Sequence changes in a minibinder against a Serratia winged helix-turn-helix protein

The target was a winged helix-turn-helix domain-containing protein from Serratia.

Target sequence: MSQVVFGYLLARTVLFDLETGRLINLRSSSSEQRIPCIAMRRTMVHLLQFLLERRNEDAITIDEILYYVWDKNHLQSSTQRLWQVMRSLKAKLESAGVEDNFILRKDKHSYQVIDDFIDPLYFYNFNKKGGAYDEIKNP

Starting binder sequence: SIAAVMALLSLLSNPESSVEEIIKVLREAIAEKDEEVKRASEEDREVLENLARQFEDHIEELRSGDSEDAIDILRILAKAYFAFLQRQ

This is the structural model for those sequences.
Amino acid sequence: MSQVVFGYLLARTVLFDLETGRLINLRSSSSEQRIPCIAMRRTMVHLLQFLLERRNEDAITIDEILYYVWDKNHLQSSTQRLWQVMRSLKAKLESAGVEDNFILRKDKHSYQVIDDFIDPLYFYNFNKKGGAYDEIKNP
Amino acid sequence: SIAAVMALLSLLSNPESSVEEIIKVLREAIAEKDEEVKRASEEDREVLENLARQFEDHIEELRSGDSEDAIDILRILAKAYFAFLQRQ
Repeated sequence: MSQVVFGYLLARTVLFDLETGRLINLRSSSSEQRIPCIAMRRTMVHLLQFLLERRNEDAITIDEILYYVWDKNHLQSSTQRLWQVMRSLKAKLESAGVEDNFILRKDKHSYQVIDDFIDPLYFYNFNKKGGAYDEIKNP
Repeated sequence: SIAAVMALLSLLSNPESSVEEIIKVLREAIAEKDEEVKRASEEDREVLENLARQFEDHIEELRSGDSEDAIDILRILAKAYFAFLQRQ
């Protein structure tokens, strides 16, 4: 297996790049400006990546999110911090051009990702002995 | 060609790469892609054509040194270009 997921295409339009944590609208026709490129804070990147990796699950519990996005990364977790980051994430996704909210509150203890038009993007790794790059893919 | 895009990605990932070599390989990759772009679906073709324009726009930023982000953005755009060509 020589394919590596480097990002996700959201709503057929917005690239989420895992390496840089940026959102890029690939269909922007900005003839006056550079293609829009929205940066996200590290915790927000981890949250989005964690949710997308679990897009096929029936429920993603708040406890799982707090552990894997905050506690495991040596950050202080709280539901208030999750709510603040989630709100900011949704605003950045909308600003980048993802108009439909695909991150839904399933119940008071969990979220669910709507896996419509979430496409992992791949490239082949022909420089196999550079394994350090593969380690970076596991934030 | 795919080989040209892979060479470009290698240059963009190496912090010791020269700006002039990056520009040379980038222009070669763009020049060689007309046939593959024409075979792409209409939807993907629009993305590929937009990416090609963005490469040219960012060449000016590389030469002037005005953007700290230019290399990162070019690397992202090159990966996207490769991924869209592959899925045709």

All structures and binding effects were computed rather than measured, and may be mistaken.

1. Binder Ala80, in helix 4, lay in light contact with target Phe6 and Leu15 and was changed to Glu. The candidate ranked far lower than the starting design, which remained the current lead. No reliable binding arrangement emerged, probably because a larger, charged side chain fitted poorly against these hydrophobic residues.

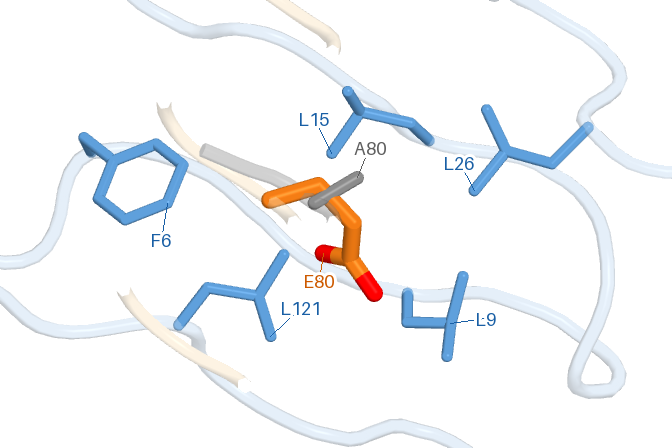
Binder Ala80 to Glu, with the old side chain gray, the new one orange, and target Phe6, Leu9, Leu15, Leu26 and Leu121 blue. Each close-up shows one of several predicted models, with close polar atoms joined by dashes; some don't hold up in repeat predictions, and the text doesn't count them.

2. His58 to Tyr in binder helix 3 was paired with Phe84 to Gly in helix 4. The histidine had rested against target Arg34, and the phenylalanine against target Leu9 and Leu26. Predicted binding was much weaker. The binder shifted, with Tyr58 only grazing target Ile35 and Gly84 target Leu121. Losing an aromatic ring and placing glycine in a helix were plausible costs, although neither change was tested alone.

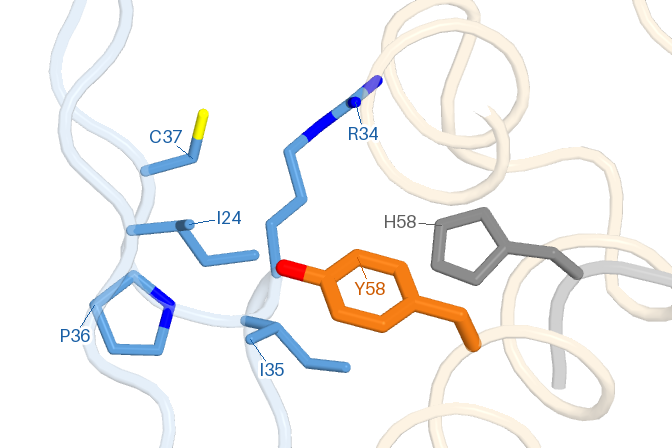
Binder His58 to Tyr, near target Ile24, Arg34, Ile35 and Cys37.

3. Binder helix 4 received Lys79 to Ile and Gln86 to Phe. Lys79 had touched target Phe6 and formed salt bridges with target Asp17 and Glu19, while Gln86 had met target Tyr124. The pair came out far behind in the prediction. The binder could not be placed with confidence, perhaps partly because isoleucine offered the acidic residues no positive charge.

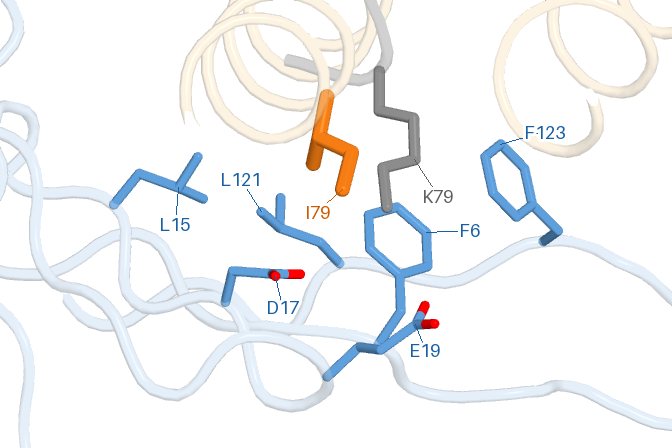
Binder Lys79 to Ile, near target Phe6, Asp17, Glu19 and Phe123.

4. Glu46 to Asp and Asn50 to His altered binder helix 3, where Glu46 had brushed target Arg27 and Asn50 had hydrogen-bonded to the backbone of target Leu26 and Ser28. The candidate ranked about level with the current lead and was not kept. In a shifted pose, Asp46 formed a salt bridge with target Arg27, while His50 hydrogen-bonded to that arginine and lay against target Leu26. Losses elsewhere, including the bridge from binder Arg75 to target Glu19, may have offset these gains.

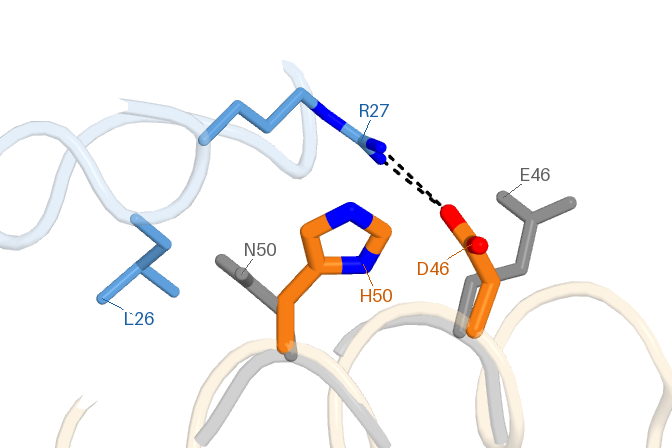
Binder Asn50 to His and Glu46 to Asp beside target Leu26 and Arg27, with the old binder overlaid on the new pose.

5. In binder helix 4, Asp72 to Asn and Arg87 to His replaced residues that had only grazed target Thr20 and Leu9, respectively. Together they were predicted to destabilize the complex greatly. Asn72 found no lasting partner, and His87 scarcely reached target Leu121. The cost may have been indirect, since binder Met6 lost contact with target Phe126, and binder Phe84 with target Leu26.

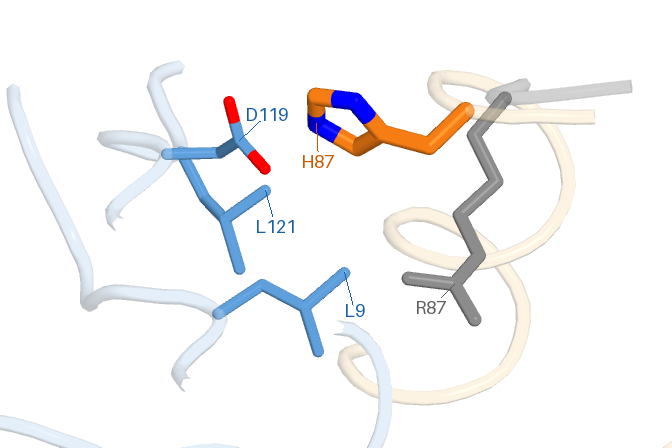
Binder Arg87 to His near target Leu9, Asp119 and Leu121, with the old binder overlaid on the new pose.

6. Binder Val47 to Gln, at a helix 3 site touching target Leu26 and Arg27, was combined with Lys79 to Leu, at the site bridging target Asp17 and Glu19. This candidate ranked far lower. Its placement was uncertain, and either the added polarity at 47 or the missing charge at 79 could have been responsible.

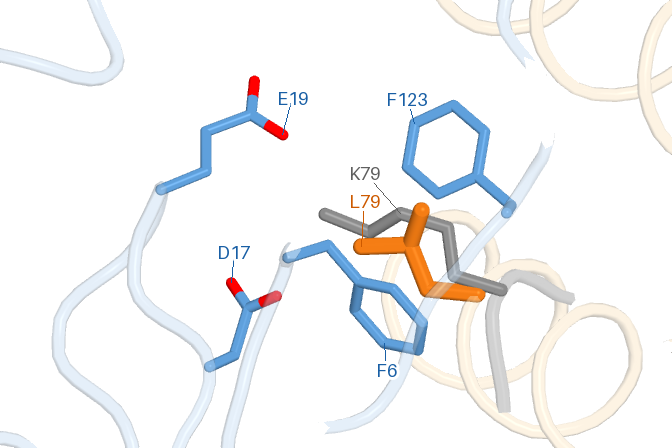
Binder Lys79 to Leu near target Phe6, Asp17, Glu19 and Phe123, with the variant overlaid on the earlier pose.

7. Binder Glu43 to Asn, in helix 3, accompanied Lys79 to Tyr. Both original residues had formed salt bridges, Glu43 with target Arg27 and Lys79 with target Asp17 and Glu19. The prediction put the candidate far behind. No dependable pose was found, possibly because two complementary charges had been removed at once.

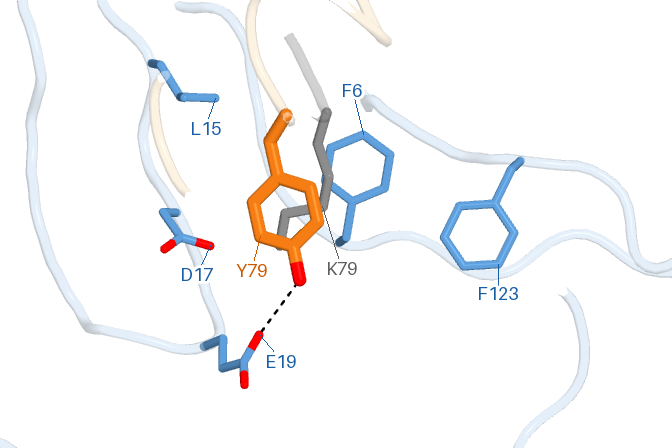
Binder Lys79 to Tyr, near target Phe6, Leu15, Asp17, Glu19 and Phe123.

8. Arg75 to Asp and Lys79 to Tyr replaced two residues of binder helix 4 that had shared target Glu19 as a salt-bridge partner. The candidate was predicted to bind much more weakly. It had no well-defined position on the target, whose acidic patch may have repelled a helix that had lost two positive charges and gained a negative one.

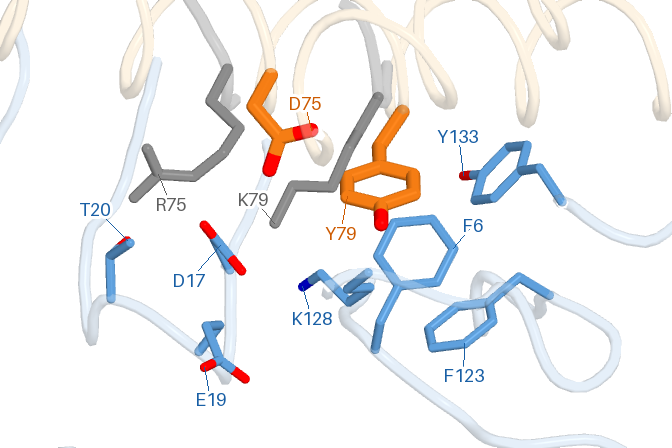
Binder Lys79 to Tyr and Arg75 to Asp, near target Phe6, Asp17, Glu19 and Thr20.

9. Binder Asp66 to Tyr, in a loop without persistent target contact, was paired with Asp69 to Glu, at a helix 4 site salt-bridged to target Arg22. The candidate ranked higher and became the current lead. Glu69 kept the bridge, Tyr66 still lacked a steady partner, and binder Phe84 gained contact with target Leu121. Glutamate's longer reach may have let the helix settle better, but the two effects were not separated.

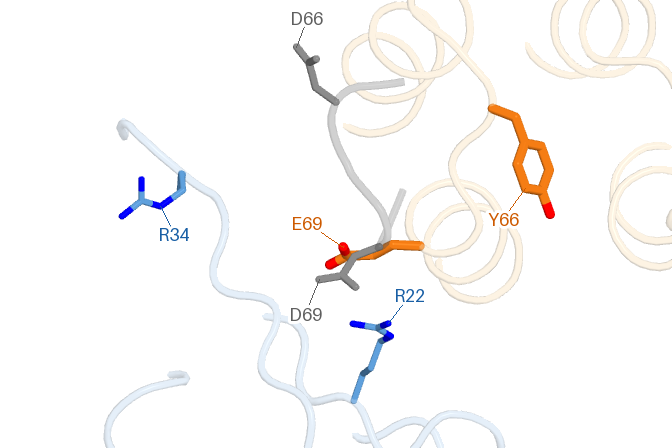
Binder Asp69 to Glu and Asp66 to Tyr, with target Arg22 and Arg34.

10. Ala83 to Ile enlarged a residue of binder helix 4 that sat against target Phe6 and Leu121. The change was predicted to destabilize the complex substantially. Ile83 kept both neighbours, but binder Phe84 lost target Leu9 and Leu121, suggesting that the branched side chain crowded the adjacent ring out of place.

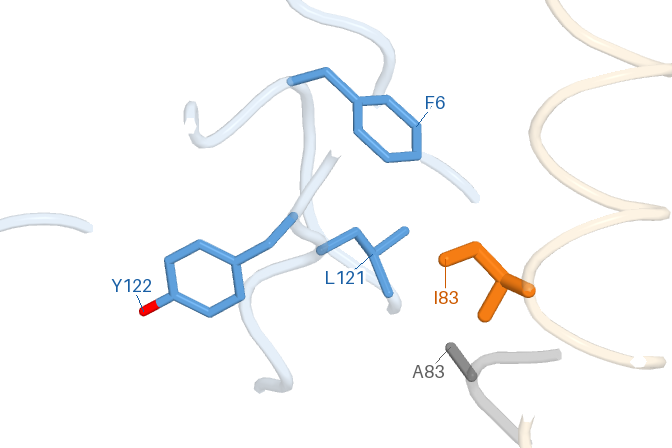
Binder Ala83 to Ile, near target Phe6, Leu121 and Tyr122.

11. Binder Ile76, nestled in helix 4 among target Leu15, Asp17, Thr20, Arg22 and Ile24, was changed to Leu. The candidate fell far behind in the prediction. Of those target residues, Leu76 retained only Asp17 and Ile24, and binder Phe84 lost target Leu121. Because the two side chains are isomers, the site appeared to select for shape as well as hydrophobicity.

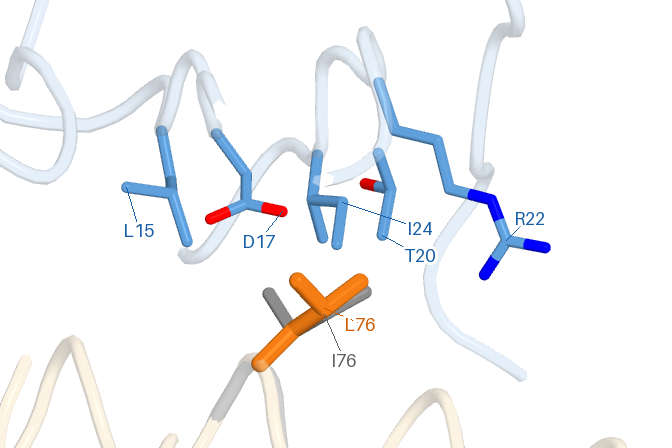
Binder Ile76 to Leu among target Leu15, Asp17, Thr20, Arg22 and Ile24, with the old binder overlaid on the new pose.

12. Leu9 to Val in binder helix 1 came with Ala83 to Ser in helix 4. The leucine had touched target Phe123, and the alanine target Phe6 and Leu121. The candidate was predicted to bind more tightly, and both changes were carried forward. Val9 still met target Phe123, while Ser83 touched target Leu121 and hydrogen-bonded to the backbone of target Tyr122. The pose shifted, bringing binder Glu43 and Asp44 to target Arg12 and moving binder Val47 from target Leu26 and Arg27 to target Leu9. Serine may have helped by adding a hydrogen bond with little bulk, though the valine could also have contributed.

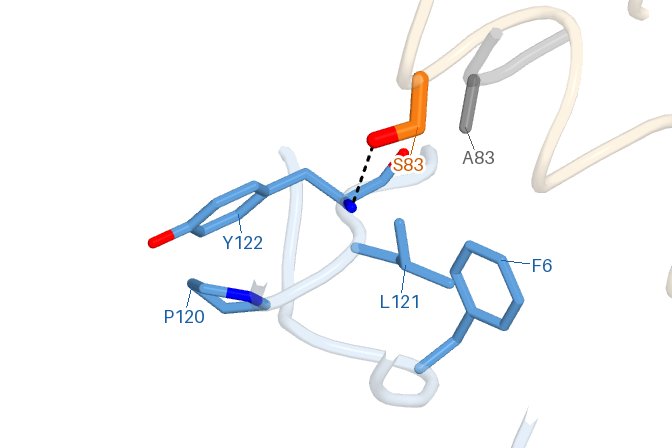
Binder Ala83 to Ser, near target Phe6, Pro120, Leu121 and Tyr122.

13. Binder His58 to Lys was combined with Lys79 to Met. In the current lead, His58 had no stable partner and Lys79 lay against target Phe6 and Phe123. The candidate ranked far lower. Met79 kept both aromatic contacts and Lys58 remained unengaged, while binder Met6, Glu43 and Ile76 lost interactions with target Tyr124, Arg12 and Arg22, respectively. Lys79 had no steady salt bridges to lose here, so any role for its charge was presumably longer-range.

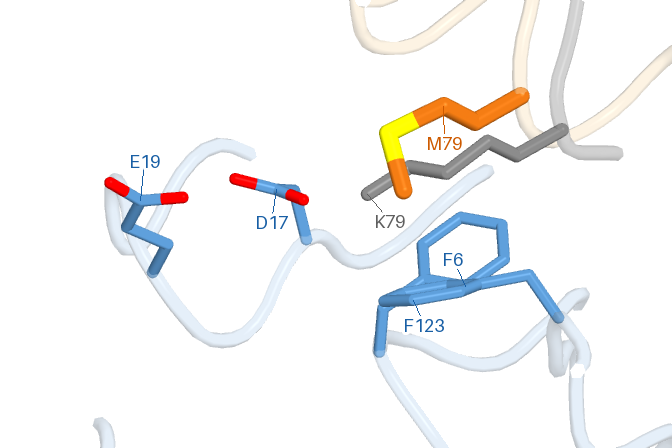
Binder Lys79 to Met, near target Phe6, Asp17, Glu19 and Phe123.

14. Ile73 to Leu altered a residue of binder helix 4 that touched target Ile24 and Cys37. Predicted binding was essentially unchanged, and the current lead stood. Leu73 kept only target Ile24, and binder Glu69 and Ile76 lost contact with target Arg22. A salt bridge from binder Glu43 to target Arg12, replacing a backbone hydrogen bond, may have compensated.

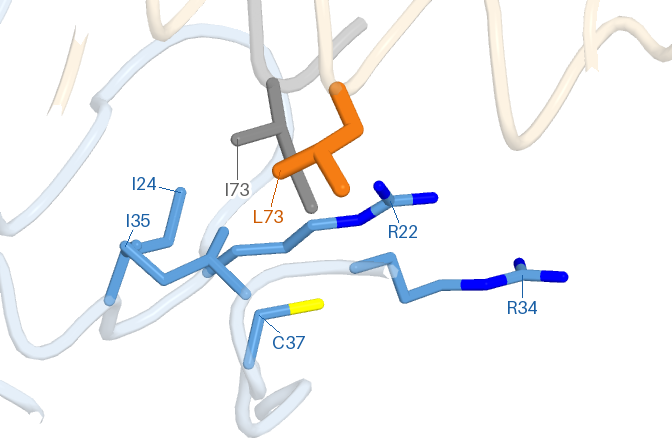
Binder Ile73 to Leu, near target Arg22, Ile24, Ile35 and Cys37.

15. Binder Asp57, in helix 3, skimmed target Ser28 and Ser29 and was changed to Arg. The candidate came out about even in the prediction and was set aside. Arg57 hydrogen-bonded to target Ser28, including its backbone, but such bonds to a loop may gain little over those made with water.

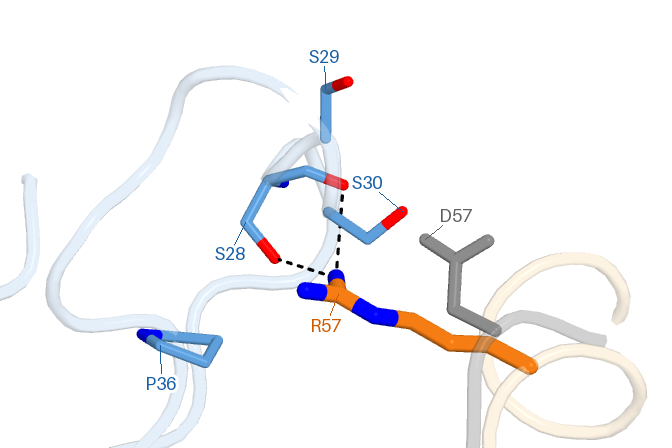
Binder Asp57 to Arg, near target Ser28, Ser29, Ser30 and Pro36.

16. Asn50 to Met replaced a residue of binder helix 3 that now rested on target Leu26. The change was predicted to stabilize the complex and was retained. Met50 reached across target Thr13, Leu26 and Arg27, and binder Met6 gained contact with target Phe123. The flexible, nonpolar side chain probably covered this surface better than the short amide.

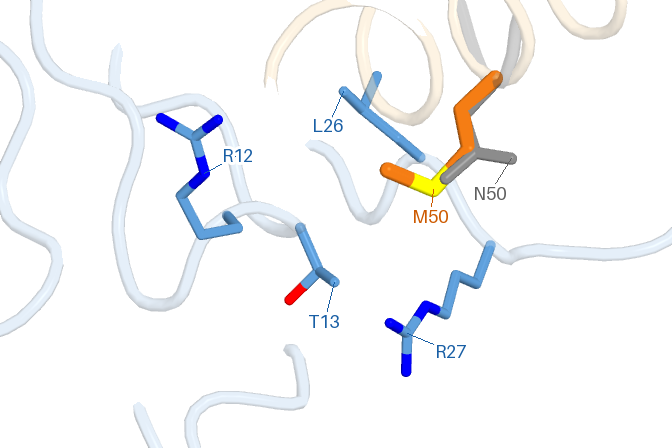
Binder Asn50 to Met, near target Arg12, Thr13, Leu26 and Arg27.

17. Binder Val37, in helix 2, had no sustained contact with the target and was changed to Ile. The candidate came out ahead in the prediction and became the current lead. Ile37 also stayed off the interface, so the contacts did not explain the gain, although better packing within the binder was possible.

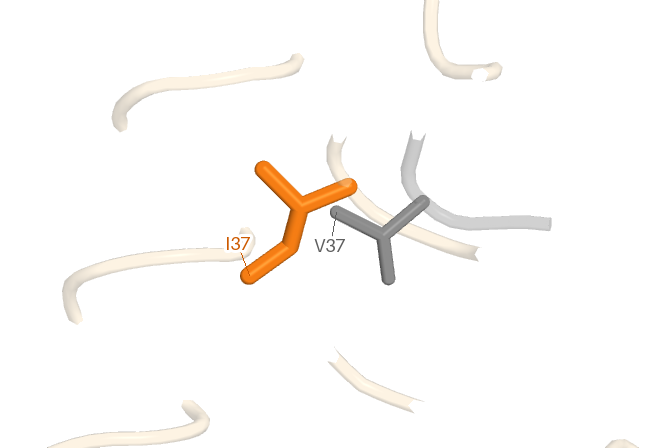
Binder Val37 to Ile, with no target residue close enough to be drawn.

Candidate 17 was the best design overall and ranked far higher than the start, with a confidently predicted interface. It carried Leu9 to Val, Val37 to Ile, Asn50 to Met, Asp66 to Tyr, Asp69 to Glu and Ala83 to Ser.

Final binder sequence: SIAAVMALVSLLSNPESSVEEIIKVLREAIAEKDEEIKRASEEDREVLEMLARQFEDHIEELRSGYSEEAIDILRILAKAYFSFLQRQ

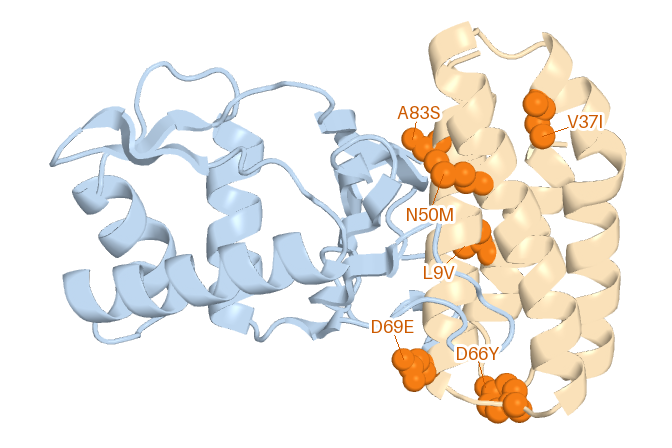
The final complex, with the target pale blue, the binder pale orange, and side chains that differ from the start as orange spheres.

The predictions favored a hydrophobic interface carried mainly by binder helices 3 and 4. Binder Ile76 fitted its branched side chain against target Asp17, Arg22 and Ile24, and the ring of binder Phe84 covered target Leu9 and Leu121. A long nonpolar residue suited binder position 50, beside target Leu26. Small residues were favored at binder positions 80 and 83, with serine at 83 able to bond to the target backbone. Around this core, acidic binder residues 44, 46, 69 and 72 complemented target Arg12, Arg27 and Arg22, while binder Gln54 hydrogen-bonded to the backbone of target Leu26 and Ser28.

In the binder, the predictions disfavored glutamate at 80, isoleucine at 83 and leucine at 76. They also favored keeping Lys79, with its long chain and positive tip, since every candidate lacking it ranked far lower, although each carried a second change. Extra polar contacts from binder positions 46, 50 and 57 to the target loop at Arg27 and Ser28 brought no clear predicted gain.